Nanobody variants against a Georgenia pyridoxamine 5'-phosphate oxidase

The target was pyridoxamine 5'-phosphate oxidase from Georgenia.

Target sequence: MSLEVLGPRACRRLLDQVSVAWLAHCADGAAHMVPVNVAVHGTEVVVRSAYGRSLTAVVEGRLLTIAAGDFDEETRTGWSVTVTGRAHLIGDELVNPGAPTVDVWADLTSTVPVAVPMTTVTGRRVRR

Starting nanobody (VHH), numbered sequentially along the chain: QVQLVESGGGLVQAGGSLRLSCAASGRISDNIVVAWFRRAPGKEREFVAAIFWSSGNAYYTDSVKGRFTISRDHAKNTVSLQMNSLRPEDTAVYYCAAYDLSRGGFLGGGSWGQGTRVTVSA

In silico complex, binder last:
């Protein structure tokens, strides 16, 4: 088994293939993680925030991390990608019909649109 | 810079109602999202509700849906949070905050105000 470190373009391509990821932040000395709907838009990951603690982090300008991955136990292959950046709220005009992933996942009625810039992107792949 | 002042808190029994107000010192622009947060004793500050100033679209955390209503009044330059069917778990200091979508940041440099205290007795 070997781990391959992925370049930024490979990471973006893998992120573009998923619609759900983990949104993470640190509070009270612990990591807090919630599942969110995601979509890649340019150099950012657009998410809907469904958790009050992560929205507080956005308002206070703290770093957020998006973590995505997929592993197949039978083939013992898989990948993981993390994106860390200073998240910001985005306008709800960006969730109109022209913003497909946000509009498609609007069944999360408690969410406020948020974007995380791909400031730091790391990825790994397990192959054999 | 626009400053926000919270008011309307108080002591209320469970099942009761309160209306909080968030008044801005200057005109709120179309690129502003106004949000309410709360901090209960021993807990982190958490999101409660938000309203986009221009569209009027509102968003709520799950625990308050159906009980709280956020609204805006362009003429009075205010945002209100109507809190119905209050529970002891809603006891907290409530803060309003304004986020500028065009700058990508919190008005007032991210500093929280004093808030307004809501106490819900059993």

All structures and changes in binding described here were computed predictions, not laboratory measurements.

(1) The first candidate changed Y to K at position 59, in the binder's CDR2. With this replacement in place, predicted binding fell, and the starting sequence remained the working design. Binder Y59 had rested against target T111 and V112. The lysine variant could not be placed reliably on the target, so its contacts were unknown. A flexible, charged side chain was probably a poor substitute for a ring covering this uncharged stretch of loop.

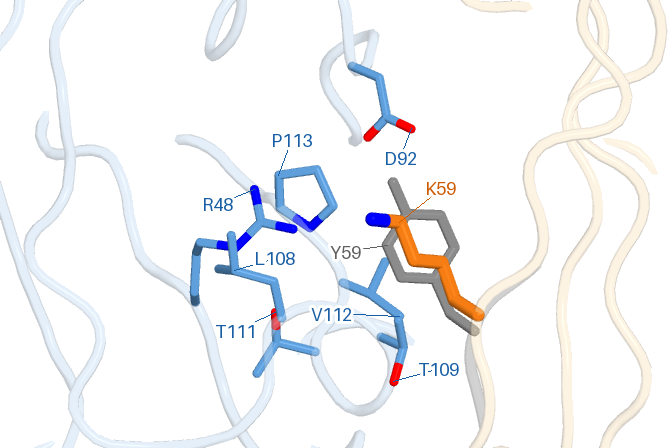
Y to K at binder position 59, with the old side chain in gray, the new one in orange and target residues, including T111, V112 and P113, in blue. In every panel, a dashed line is a polar contact in that particular model; the text goes by what most predictions agree on, which may be fewer bonds.

(2) Replacing F with Y at position 52, in CDR2, moved predicted affinity up, and this candidate became the working design. Binder F52 had lain against target G91, D92 and V112. Tyrosine kept the G91 and D92 contacts and added a hydrogen bond to the backbone of target I90. Elsewhere, binder F47 gained a backbone-to-backbone hydrogen bond with target G52, binder Y99 reached target V59, and binder S55 traded its bond to target D92 for contact with target V95. The added hydroxyl plausibly anchored a ring that already fitted the loop.

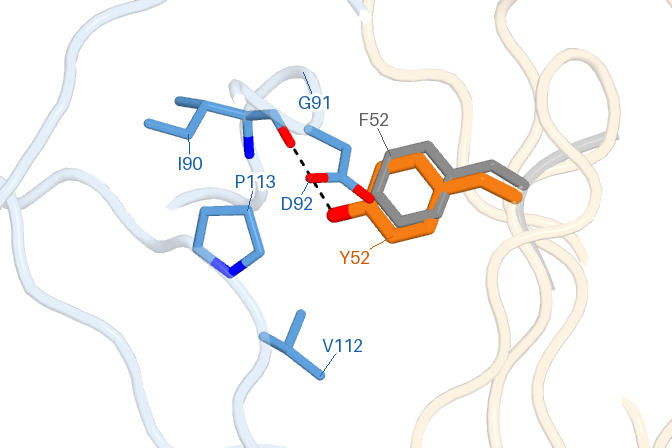
F to Y at binder position 52, with target I90, G91, D92 and V112.

(3) This candidate changed N to V at position 57, in CDR2. According to the prediction, it bound less well than the working design. Binder N57 had formed a hydrogen bond with target D92, whereas valine only grazed target D92 and V95. Hydrogen bonds from binder F47, K65 and W112 also disappeared. Valine has no side-chain donor to offer a carboxylate, which may explain the decline.

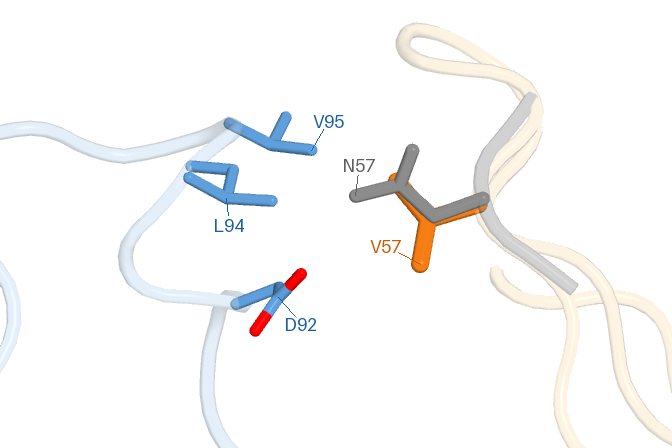
N to V at binder position 57, with target D92, L94 and V95.

(4) With N changed to Y at position 57, modelled binding fell. The ring leaned on target D92 without reproducing the asparagine's hydrogen bond, and binder Y59 lost contact with target T109. Tyrosine can donate a hydrogen bond, but its hydroxyl lies much farther from the backbone than the amide of asparagine and was probably out of position.

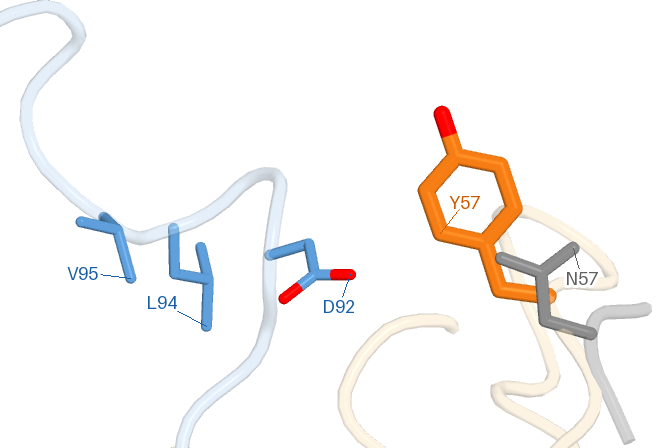
N to Y at binder position 57, with target D92, L94 and V95.

(5) The replacement of Y with G at position 52 sent predicted affinity sharply down. Binder Y52 had bonded to the backbone of target I90 and covered G91 and D92. Without it, the nanobody adopted a different pose, in which the glycine only brushed target V59 and E60. This suggested that the ring helped set the orientation of the whole binder, although added loop flexibility could also have contributed.

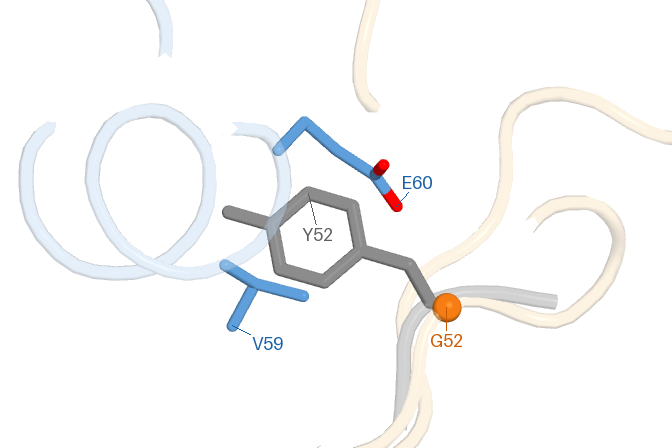
Y to G at binder position 52, with the old binder laid onto the new pose and target V59 and E60 drawn.

(6) This candidate changed S to E at position 55, in CDR2, and was predicted to bind more weakly than the working design. Both side chains touched target V95. Binder N57 gained contact with that valine too, while binder Y52 lost its contact with target G91. A negative charge near target D92 may have been unfavorable, though the contacts alone did not establish this.

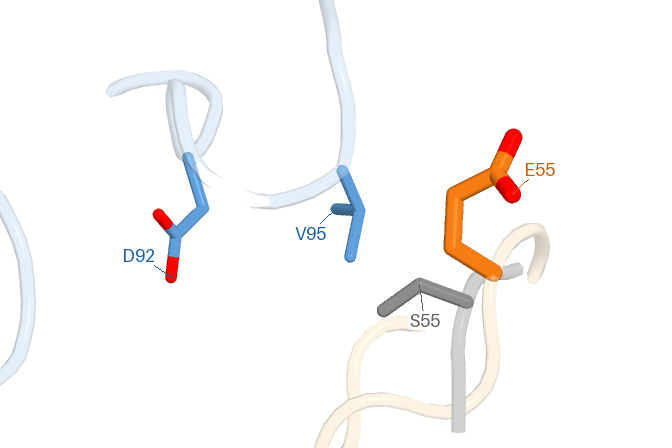
S to E at binder position 55, with target D92 and V95.

(7) With N changed to L at position 57, computed binding dropped. Leucine settled against target D92 and V95, but the hydrogen bond to D92 was gone and the pose shifted. Binder F37 and R45 lost their contacts with target T56, and binder E44 moved away from the like-charged target D28. Since leucine is close to asparagine in size, the result pointed to a need for a well-placed polar group, consistent with the valine and tyrosine candidates.

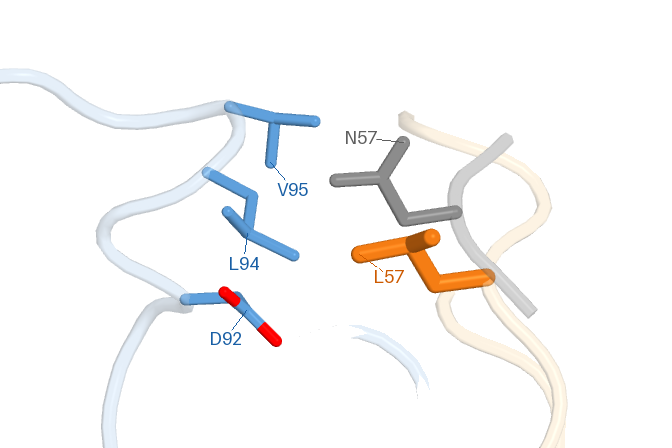
N to L at binder position 57, with target D92, L94 and V95.

(8) Changing L to P at position 101, in CDR3, left predicted affinity about flat, and leucine was retained. Binder L101 had contacted target L89 and I90, whereas proline sat against target G91. Binder S55 regained hydrogen bonding to target D92 and binder F47 met target V112, while binder Y59 lost its bond to D92 and its contact with target T109. The gains and losses appeared to offset each other.

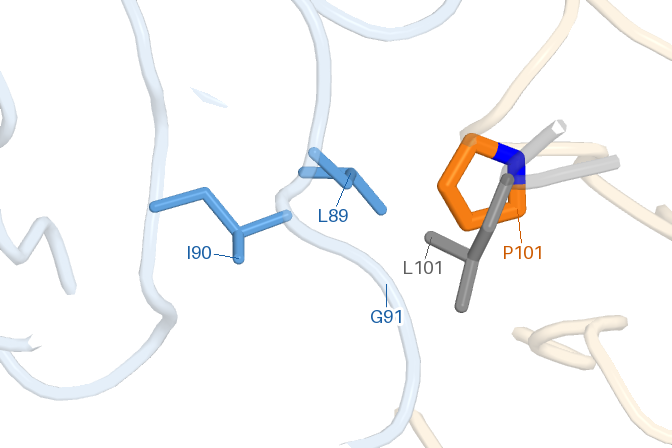
L to P at binder position 101, with target L89, I90 and G91.

(9) This candidate changed Y to R at position 52. According to the prediction, it bound far worse than the working design. No dependable pose emerged to compare with the tyrosine's contacts along target I90, G91 and D92. Although arginine could in principle pair with D92, charge apparently did not make up for the loss of an aromatic ring.

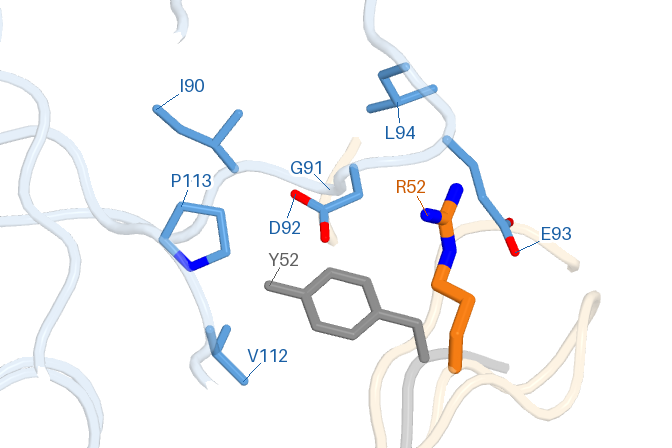
Y to R at binder position 52, with target residues including I90, G91, D92 and E93.

(10) With G changed to T at position 105, in CDR3, predicted binding stayed roughly level, and the replacement was not kept. Neither residue made a lasting contact with the target. Binder S55 gained a hydrogen bond to target D92 and binder K65 a salt bridge to target D107, but these distant changes brought no clear benefit.

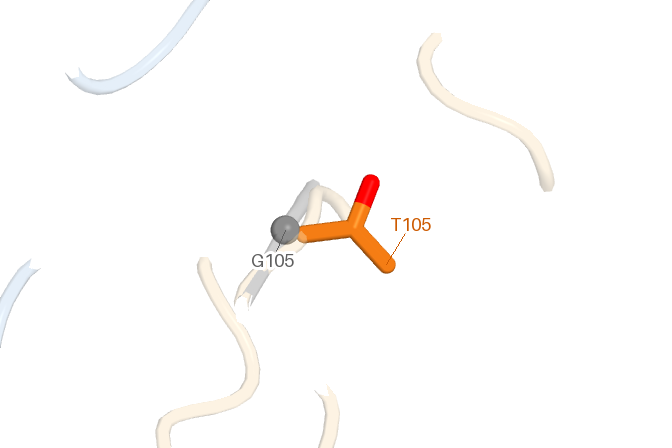
G to T at binder position 105, with no target residue close enough to be drawn.

(11) The replacement of Y with Q at position 99, in CDR3, moved predicted affinity down. Glutamine preserved the contacts with target H88 and L89, including the hydrogen bond to the L89 backbone, but did not reach target V59. Binder F47 lost its backbone bond to target G52, although binder F37, F47 and Y59 gained packing. The hydrogen bond at position 99 therefore seemed insufficient without a broad ring spanning the target's helix and loop.

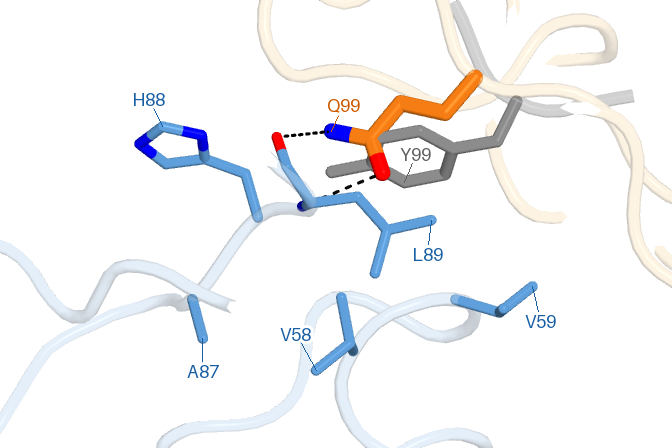
Y to Q at binder position 99, with target V59, H88 and L89.

(12) This candidate changed L to Q at position 101 and was predicted to bind much more weakly than the working design. Leucine had lain against the nonpolar target residues L89 and I90, while the placement of the glutamine variant was too uncertain to interpret. Because proline had been tolerated, the likely problem was a polar amide at a hydrophobic patch, more than the loss of leucine's exact shape.

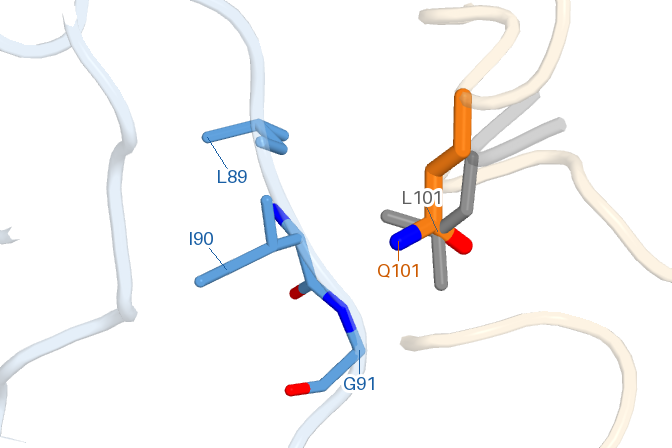
L to Q at binder position 101, with target L89, I90 and G91.

(13) With G changed to R at position 104, in CDR3, predicted binding rose, and R104 joined Y52 in the working design. Glycine had scarcely reached target H88, whereas arginine lay against it. No other contact changed. A long side chain probably helped by covering histidine surface that glycine had left open.

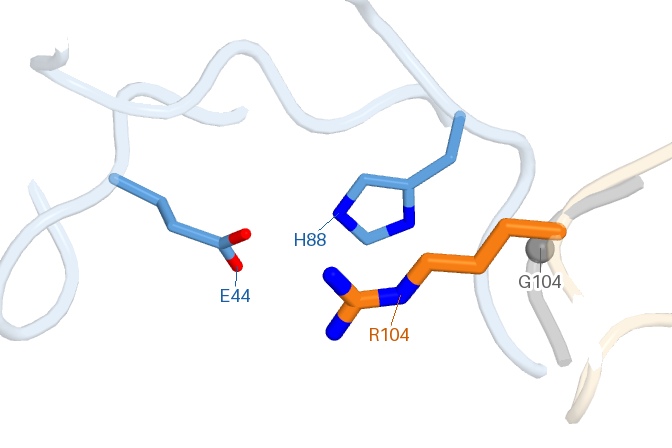
G to R at binder position 104, with target E44 and H88.

(14) Changing Y to F at position 99 lowered the computed affinity. Phenylalanine still met target H88 and L89, but lost both the hydrogen bond to the L89 backbone and the contact with target V59. A bond from binder T61 to the backbone of target A50 also disappeared. As the two side chains differ only by a hydroxyl, that group appeared to matter, perhaps by holding the ring in place as well as by bonding.

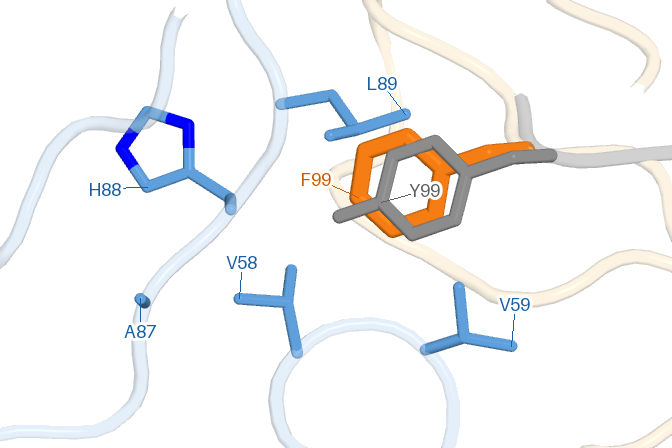
Y to F at binder position 99, with target V59, H88 and L89.

(15) This candidate changed F to L at position 106, in CDR3. According to the prediction, it bound better than the working design, and L106 was carried forward with Y52 and R104. Both side chains rested on V59 in the target helix, and the only new contact was between binder Y59 and target P113. The smaller, branched leucine may have fitted the valine more easily, but the contacts did not clearly explain the gain.

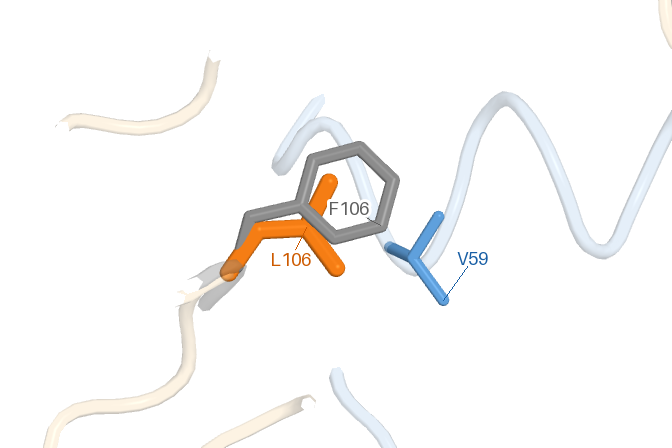
F to L at binder position 106, with target V59.

(16) With R changed to Q at position 104, modelled binding stayed about level, and arginine was retained. In the current working design, binder R104 formed a salt bridge with target E44 besides touching target H88. Glutamine kept only the H88 contact, and binder Y59 lost contact with target P113. Covering the histidine thus seemed more important than pairing the charges.

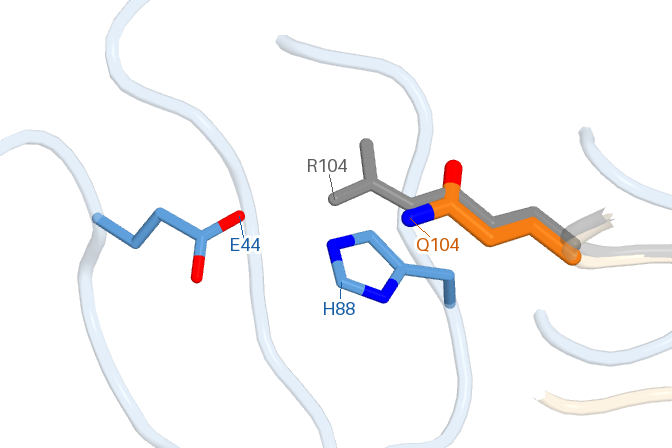
R to Q at binder position 104, with target E44 and H88.

(17) The replacement of Y with I at position 99 moved predicted affinity down. Isoleucine maintained contact with target V59 and L89 but gave up target H88 and the hydrogen bond to the L89 backbone. Like glutamine and phenylalanine, it reproduced only part of what tyrosine did, suggesting that this site rewarded breadth and hydrogen bonding together.

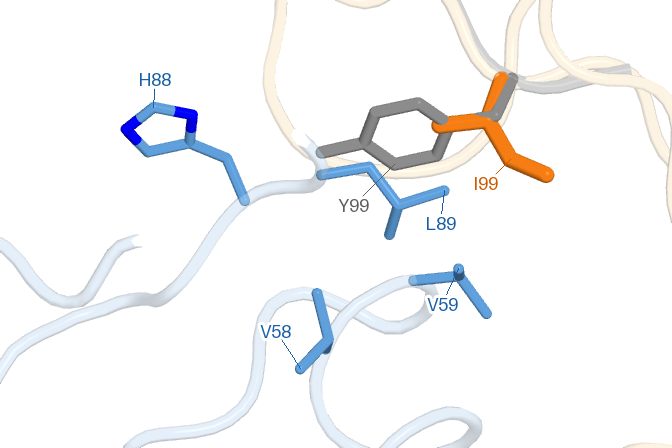
Y to I at binder position 99, with target V58, V59, H88 and L89.

The best design overall was candidate 15, which combined F to Y at position 52, G to R at position 104 and F to L at position 106. It was predicted to bind far better than the starting nanobody, and its interface was modelled with confidence.

Final sequence: QVQLVESGGGLVQAGGSLRLSCAASGRISDNIVVAWFRRAPGKEREFVAAIYWSSGNAYYTDSVKGRFTISRDHAKNTVSLQMNSLRPEDTAVYYCAAYDLSRRGLLGGGSWGQGTRVTVSA

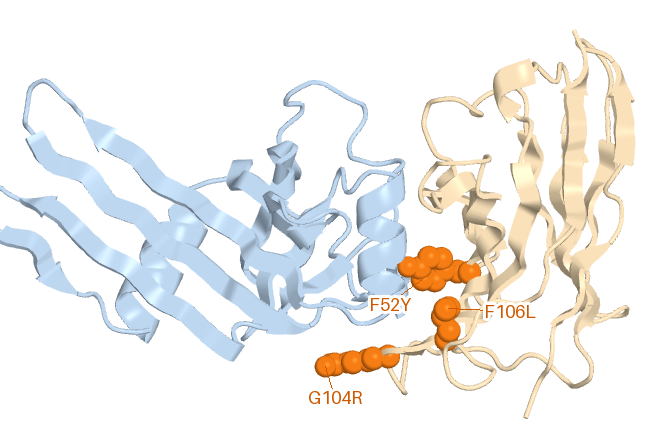
The whole final complex, with the target in pale blue, the binder in pale orange and the changed binder side chains Y52, R104 and L106 as orange spheres.

The predictions favored a binder that gripped the target stretch from H88 to D92 with both packing and well-placed hydrogen bonds. Tyrosine was preferred at binder positions 52 and 99, where it supplied a ring and bonded to the backbone of target I90 and L89, respectively. Binder position 57 did best with asparagine, a short donor for target D92, and position 101 with a nonpolar residue, either leucine or proline. At binder position 104, a side chain long enough to cover target H88 was favored, with no evident need for a positive charge.

On either side of that stretch, leucine was preferred to phenylalanine at binder position 106, against target V59, and tyrosine to lysine at binder position 59, against target T111 to P113. Binder framework residues F37, R45, F47 and W112 lined the target helix from G52 to E60, and binder V33 touched target L89, but none of these was varied. The predictions weighed most heavily against glycine or arginine at binder position 52 and glutamine at 101. They also disfavored valine, leucine or tyrosine at 57, glutamate at 55, and every tested substitute for tyrosine at 99.